An arginine on an exposed strand, with a glutamate and a small hydrophobic patch beside it and a run of three aspartates nearby, marked this site on the RCK C-terminal domain of Trk system potassium uptake protein TrkA homolog 2 from Methanosarcina mazei. The binder was an antibody Fv.

Target sequence: EALATIEGEKAEIIEYTASGQSKIVGKPLSKIKFPKGAIVTMVVHDDDVIIPRGEFIIREGDRVIIFALSSAVRSVEKLFK

Starting binder: VH: QVQLQESGPGLVKPSETLSLTCTVSGFSVSNAVVHWVRQAPGKGLEWLGVIIGIELRRYNTPFTSRLTISVDTSKNQFSLKLSSVTAADTAVYYCARLGKSGRAHWGQGTLVTVSS VL: EIVLTQSPDFQSVTPKEKVTITCRASQSVSNYLHWYQQKPDQSPKLLIKHASTLESGIPSRFSGSGSGTDFTLTINSLEAEDAATYYCQQARTLATTFGQGTKLEIK

All structures and effects on binding described here were computed, not measured. Residues are numbered sequentially along each chain, without an antibody numbering scheme.

In the starting model, the heavy CDR-H3 loop faced the target's Asp46, Asp47 and Asp48. The backbone of light CDR-L3 hydrogen-bonded to target Arg63 and Glu15, and heavy CDR-H1 met target Val44 and Val49. Each candidate added one mutation to the best design so far, the incumbent, and was compared with it.

Predicted binding after heavy S101Q was about unchanged. In CDR-H3, the serine had rested against target Asp46 and hydrogen-bonded to Asp47 through both side chain and backbone. Glutamine gave up the bonds to Asp47 and made a backbone bond to Asp46, while heavy Arg97 gained a salt bridge to Asp47. The exchanges apparently balanced, and serine stayed.

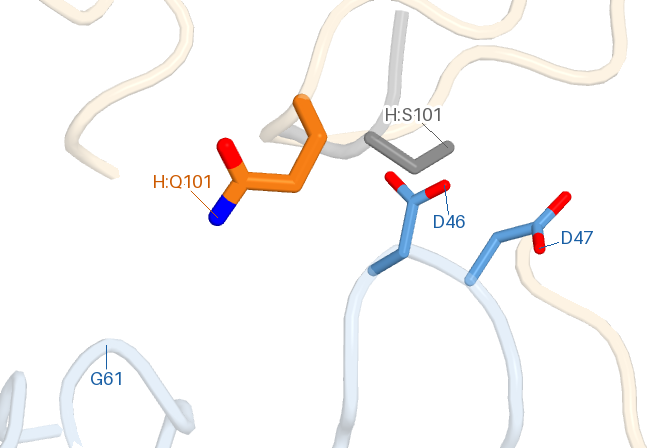
Heavy S101Q, with the old side chain in gray, the new one in orange, and target Asp46, Asp47 and Gly61 in blue. Here and below, any dashes link polar atoms that lie close in one sampled model; the text follows the consensus of the predictions, so the two can differ.

The short version for heavy N31S was likely no change in modelled binding. This CDR-H1 residue bonded to target Val49 backbone to backbone, which serine did as readily as asparagine. Heavy Lys100 lost its hydrogen bond to target Thr17 at no evident cost, and the starting design remained the incumbent.

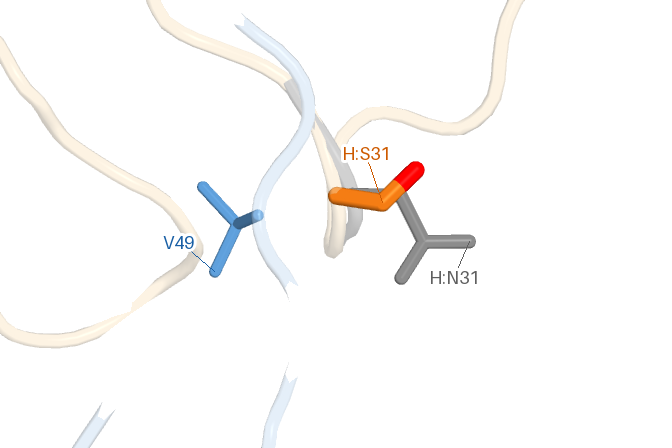
Heavy N31S beside target Val49.

Introducing heavy G99A into CDR-H3 increased the predicted affinity. Glycine had only grazed target Asp47, whereas alanine, with its added methyl group, settled against it. Asp47 also gained a salt bridge and packing from heavy Arg97, and a backbone bond with heavy Val33. These gains seem to have outweighed the loss of heavy Lys100's bonds to target Thr17 and Asp47 and of heavy Ser101's contact with Asp46. The candidate became the incumbent.

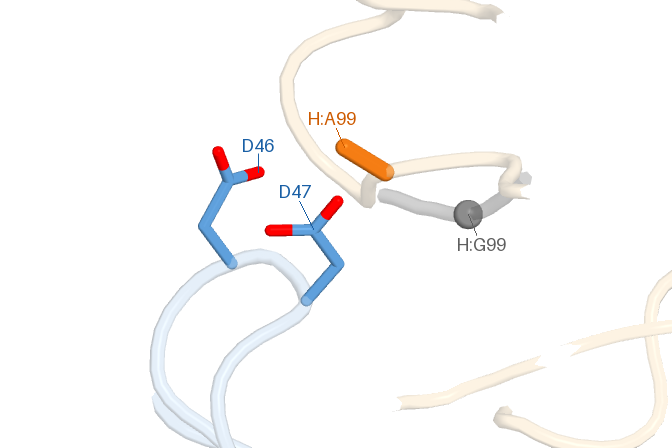
Heavy G99A with target Asp46 and Asp47.

Heavy I54G was a computed gain for binding. Neither residue at this CDR-H2 position made a lasting contact with the target, but with glycine present, nearby heavy Leu56 came to lie against target Ile13. The benefit was probably indirect, with glycine's backbone freedom letting the loop bring two hydrophobic side chains together. The mutation was carried forward.

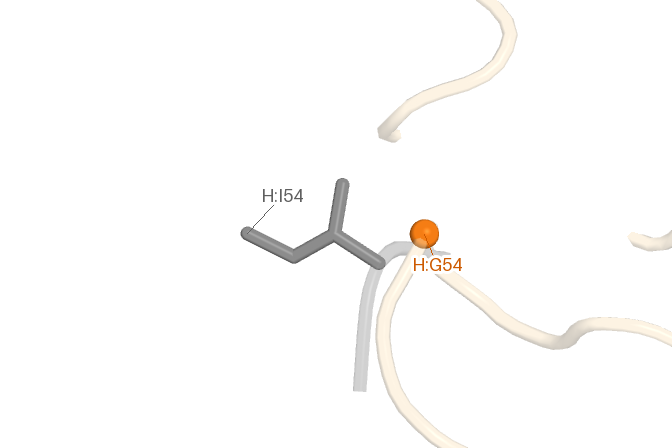
Heavy I54G, with no target residue near enough to be drawn.

As I read the prediction, heavy G53I was a large loss for binding. This neighbouring glycine had just brushed target Val49, and with isoleucine the binder could no longer be placed confidently on the target. A branched side chain may have lacked room or distorted the loop, though there were no reliable contacts to show which. The incumbent stood.

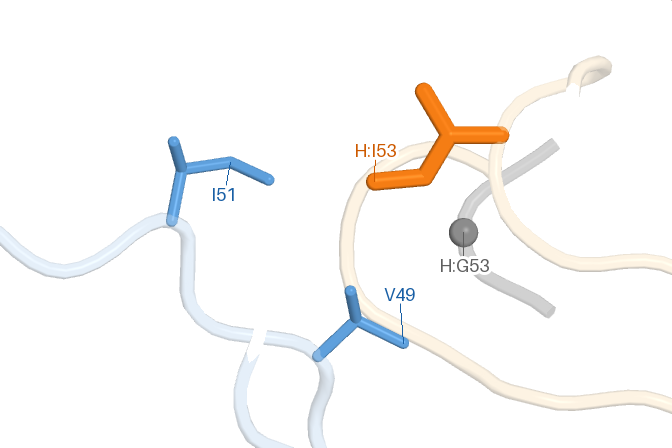
Heavy G53I with target Val49 and Ile51.

Heavy K100G was expected, from its model, to improve binding. The CDR-H3 lysine had made a backbone bond to target Asp46, but it also lay against target Arg63, bringing two positive charges together. Glycine removed that pairing and bonded through its backbone to target Asp47. Heavy Ser101 also bonded to Asp47, and heavy Arg58 reached the backbone of target Ile13, although heavy Val33 and Arg97 lost their holds on Asp47. Relief of repulsion or crowding plausibly helped, and this candidate took over as incumbent.

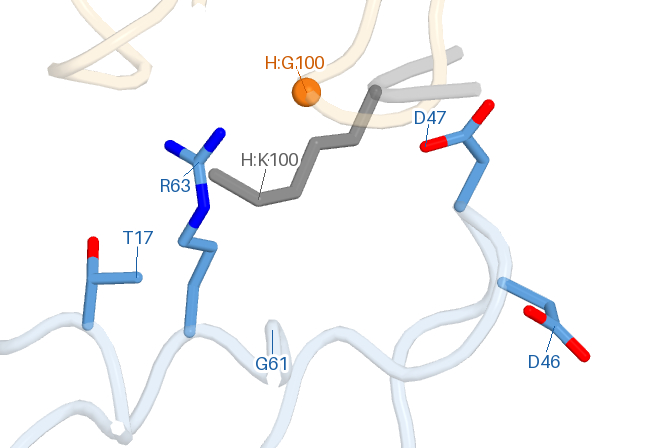
Heavy K100G among target Thr17, Asp46, Asp47, Gly61 and Arg63.

Predicted binding after heavy R58Y was sharply reduced. The CDR-H2 arginine's hydrogen bond to the backbone of target Ile13 disappeared, and tyrosine merely skimmed target Glu15. Farther away, light Tyr32 and Arg92 lost contacts with target Arg63, and heavy Arg103 its packing against target Asp47. The long, flexible donor may have helped seat the whole Fv, and it was retained.

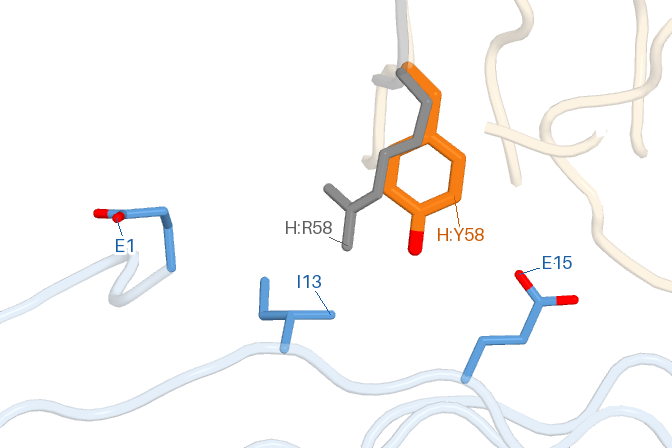
Heavy R58Y with target Glu1, Ile13 and Glu15.

For light A91S, the prediction in short was much worse binding. The backbone bond from this CDR-L3 position to target Arg63 survived, and the only contact lost was that of light Tyr32 with the same arginine. A hydroxyl may have unsettled the local packing, but the contacts did not explain so large an effect. Alanine stayed.

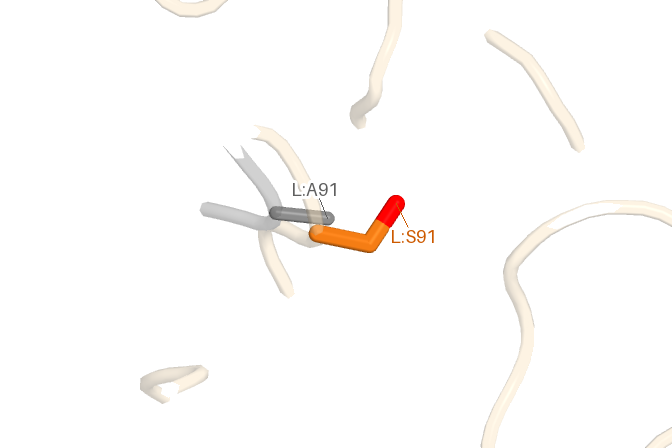
Light A91S, with no target residue close enough to be shown.

Introducing heavy R103N raised the computed affinity. In the incumbent, this CDR-H3 arginine had bonded to the backbone of target Asp46 and lain against Asp47 in a salt bridge. Asparagine kept the packing on Asp47 and offered it a neutral hydrogen bond. Heavy Arg97 regained contact with Asp47 and light Arg92 added a backbone bond to target Thr17, while heavy Ser101 lost its backbone bond to Asp47. A compact donor apparently suited this acidic loop better than a long, charged one, and the mutation was kept.

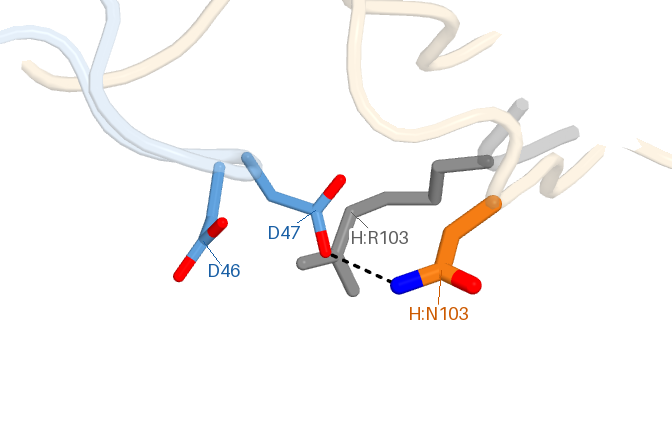
Heavy R103N beside target Asp46 and Asp47.

Heavy G100A was a predicted loss for binding. Glycine by now made only glancing contact with target Asp46 and Arg63. Alanine added backbone bonds to Asp46 and pressed against Arg63, which lost its contact with light Tyr32. Since lysine and alanine had both leaned on Arg63 and both fared worse than glycine, crowding was a likelier common cause than charge. Glycine remained.

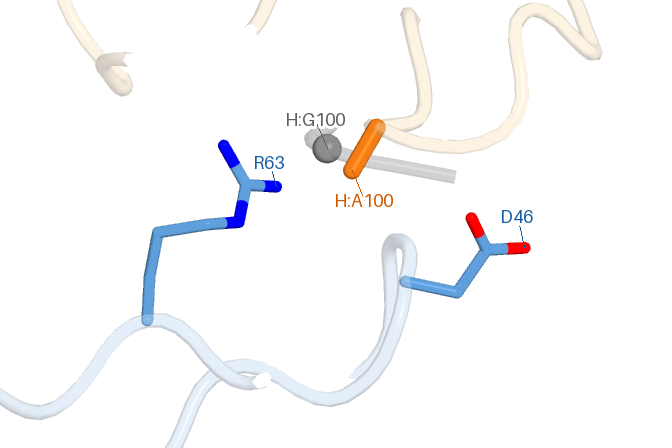
Heavy G100A with target Asp46 and Arg63.

The way I read the model, light L94P was a severe loss for binding. The CDR-L3 leucine had nestled against target Glu15, Val44 and Arg63 while its backbone bonded to Glu15. Proline yielded no trustworthy arrangement of the complex. It lacks an amide hydrogen and constrains the backbone, so it probably disrupted both roles. The candidate was set aside.

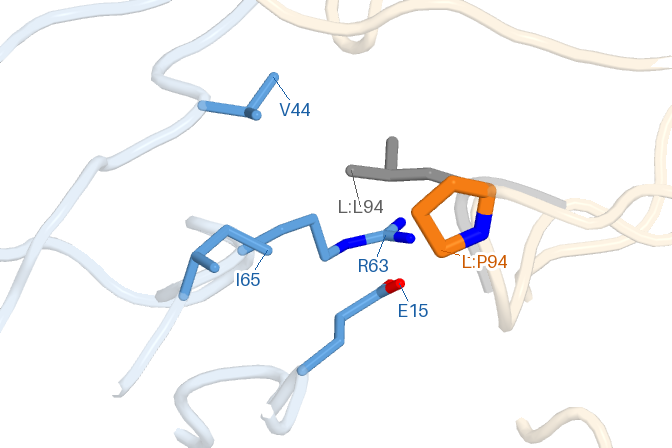
Light L94P laid onto the earlier design's pose, with target Glu15, Val44, Arg63 and Ile65.

Light L94V was expected to weaken binding greatly. Valine preserved the backbone bond to target Glu15 but lost all of leucine's packing, suggesting that the side chain's reach mattered in itself. Light Tyr32 and Arg92 let go of target Arg63, and heavy Arg58 of target Ile13. A new contact between heavy Ile52 and target Ile65 did not compensate, and leucine stayed.

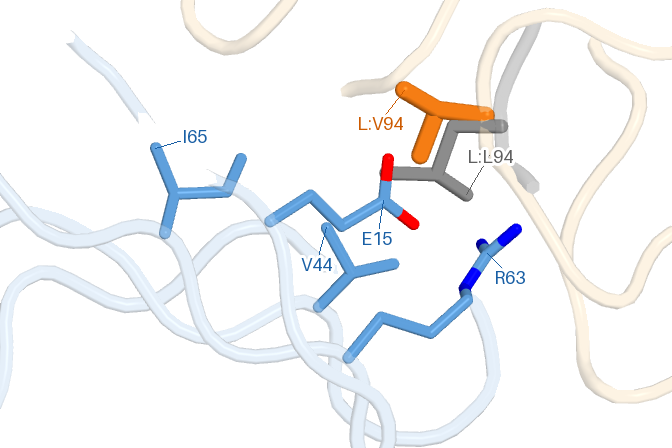
Light L94V with target Glu15, Val44, Arg63 and Ile65.

Modelled binding after light A91W was reduced. Tryptophan kept the backbone bond to target Arg63, and heavy Glu55 gained contact with target Met42, but light Tyr32 parted from Arg63 and heavy Arg58 from target Ile13. Small serine had done more harm than bulky tryptophan, so size alone was no explanation. Alanine may have best supported the placement of light Tyr32, and it was retained.

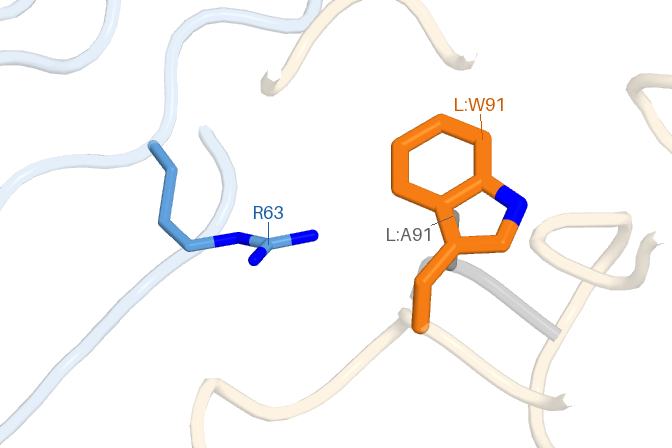
Light A91W beside target Arg63.

The short version for heavy G53N was likely far worse binding in the model. Glycine had sat at the fringe of target Met42 and Val49, and asparagine, like isoleucine, left the binder without a dependable placement. The failure of both a polar and a nonpolar replacement suggested a need for glycine's small size or unusual backbone angles. The incumbent was unchanged.

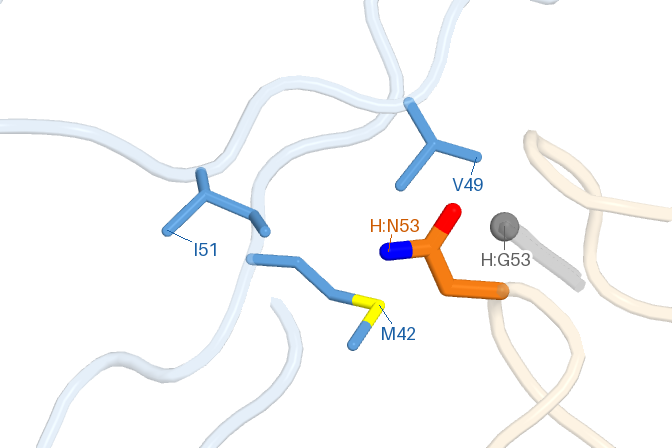
Heavy G53N with target Met42, Val49 and Ile51.

Introducing light R92L left the predicted affinity about where it was. This CDR-L3 position bonded to target Thr17 and Arg63 through its backbone, which probably explains why the charge was dispensable. Leucine kept those bonds and added packing against Thr17 without clear benefit, so arginine stayed.

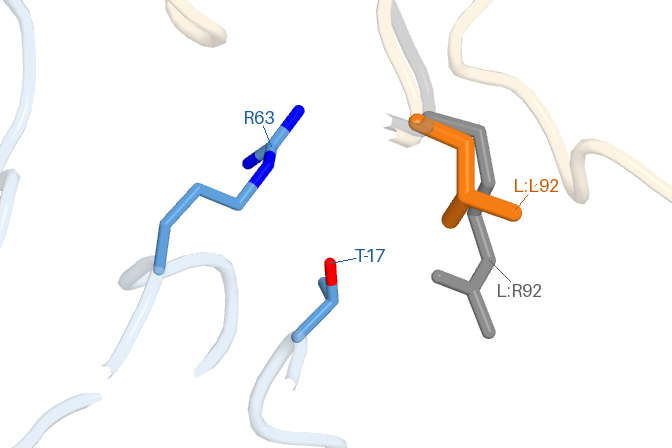
Light R92L with target Thr17 and Arg63.

The best design overall carried heavy I54G, G99A, K100G and R103N. Its interface was modelled with confidence, and its predicted binding was far better than that of the starting design.

Final sequence: VH: QVQLQESGPGLVKPSETLSLTCTVSGFSVSNAVVHWVRQAPGKGLEWLGVIIGGELRRYNTPFTSRLTISVDTSKNQFSLKLSSVTAADTAVYYCARLAGSGNAHWGQGTLVTVSS VL: EIVLTQSPDFQSVTPKEKVTITCRASQSVSNYLHWYQQKPDQSPKLLIKHASTLESGIPSRFSGSGSGTDFTLTINSLEAEDAATYYCQQARTLATTFGQGTKLEIK

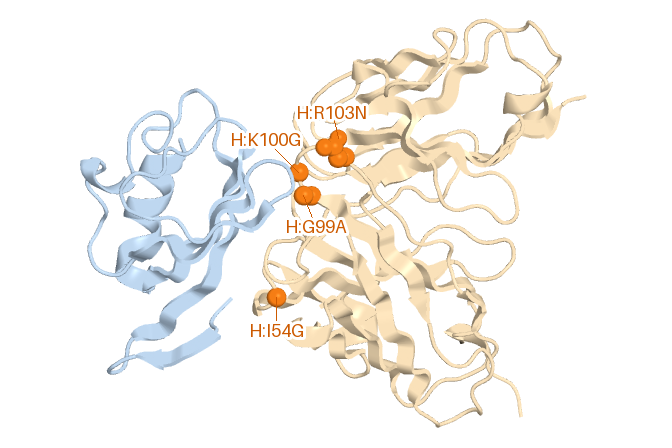
The whole final complex, with the target in pale blue, the binder in pale orange and the side chains that differ from the start as orange spheres.

The predictions favored a binder that held target Arg63 with backbone bonds from light Ala91 and Arg92 and with packing from light Tyr32 and Leu94. Every candidate that lost the tyrosine's contact fared worse. Light position 94 needed leucine's reach toward target Glu15, Val44 and Arg63, and light 91 did best as alanine. At the target's aspartates, the models favored heavy Arg97 paired with Asp48, short neutral donors at heavy 101 and 103 for Asp47, and alanine over glycine at heavy 99. On the hydrophobic side, they favored glycines at heavy 53 and 54, with heavy Leu56 against target Ile13 and Met42, heavy Arg58 bonded to the Ile13 backbone, and heavy Val33 against target Val44.

Heavy 31 and light 92, which bonded through their backbones, each tolerated the substitution tried, as did heavy 101. The changes to avoid, on these predictions, were a side chain at heavy 53, a side chain crowding target Arg63 from heavy 100, tyrosine at heavy 58, serine or tryptophan at light 91, and a shorter or cyclic residue at light 94.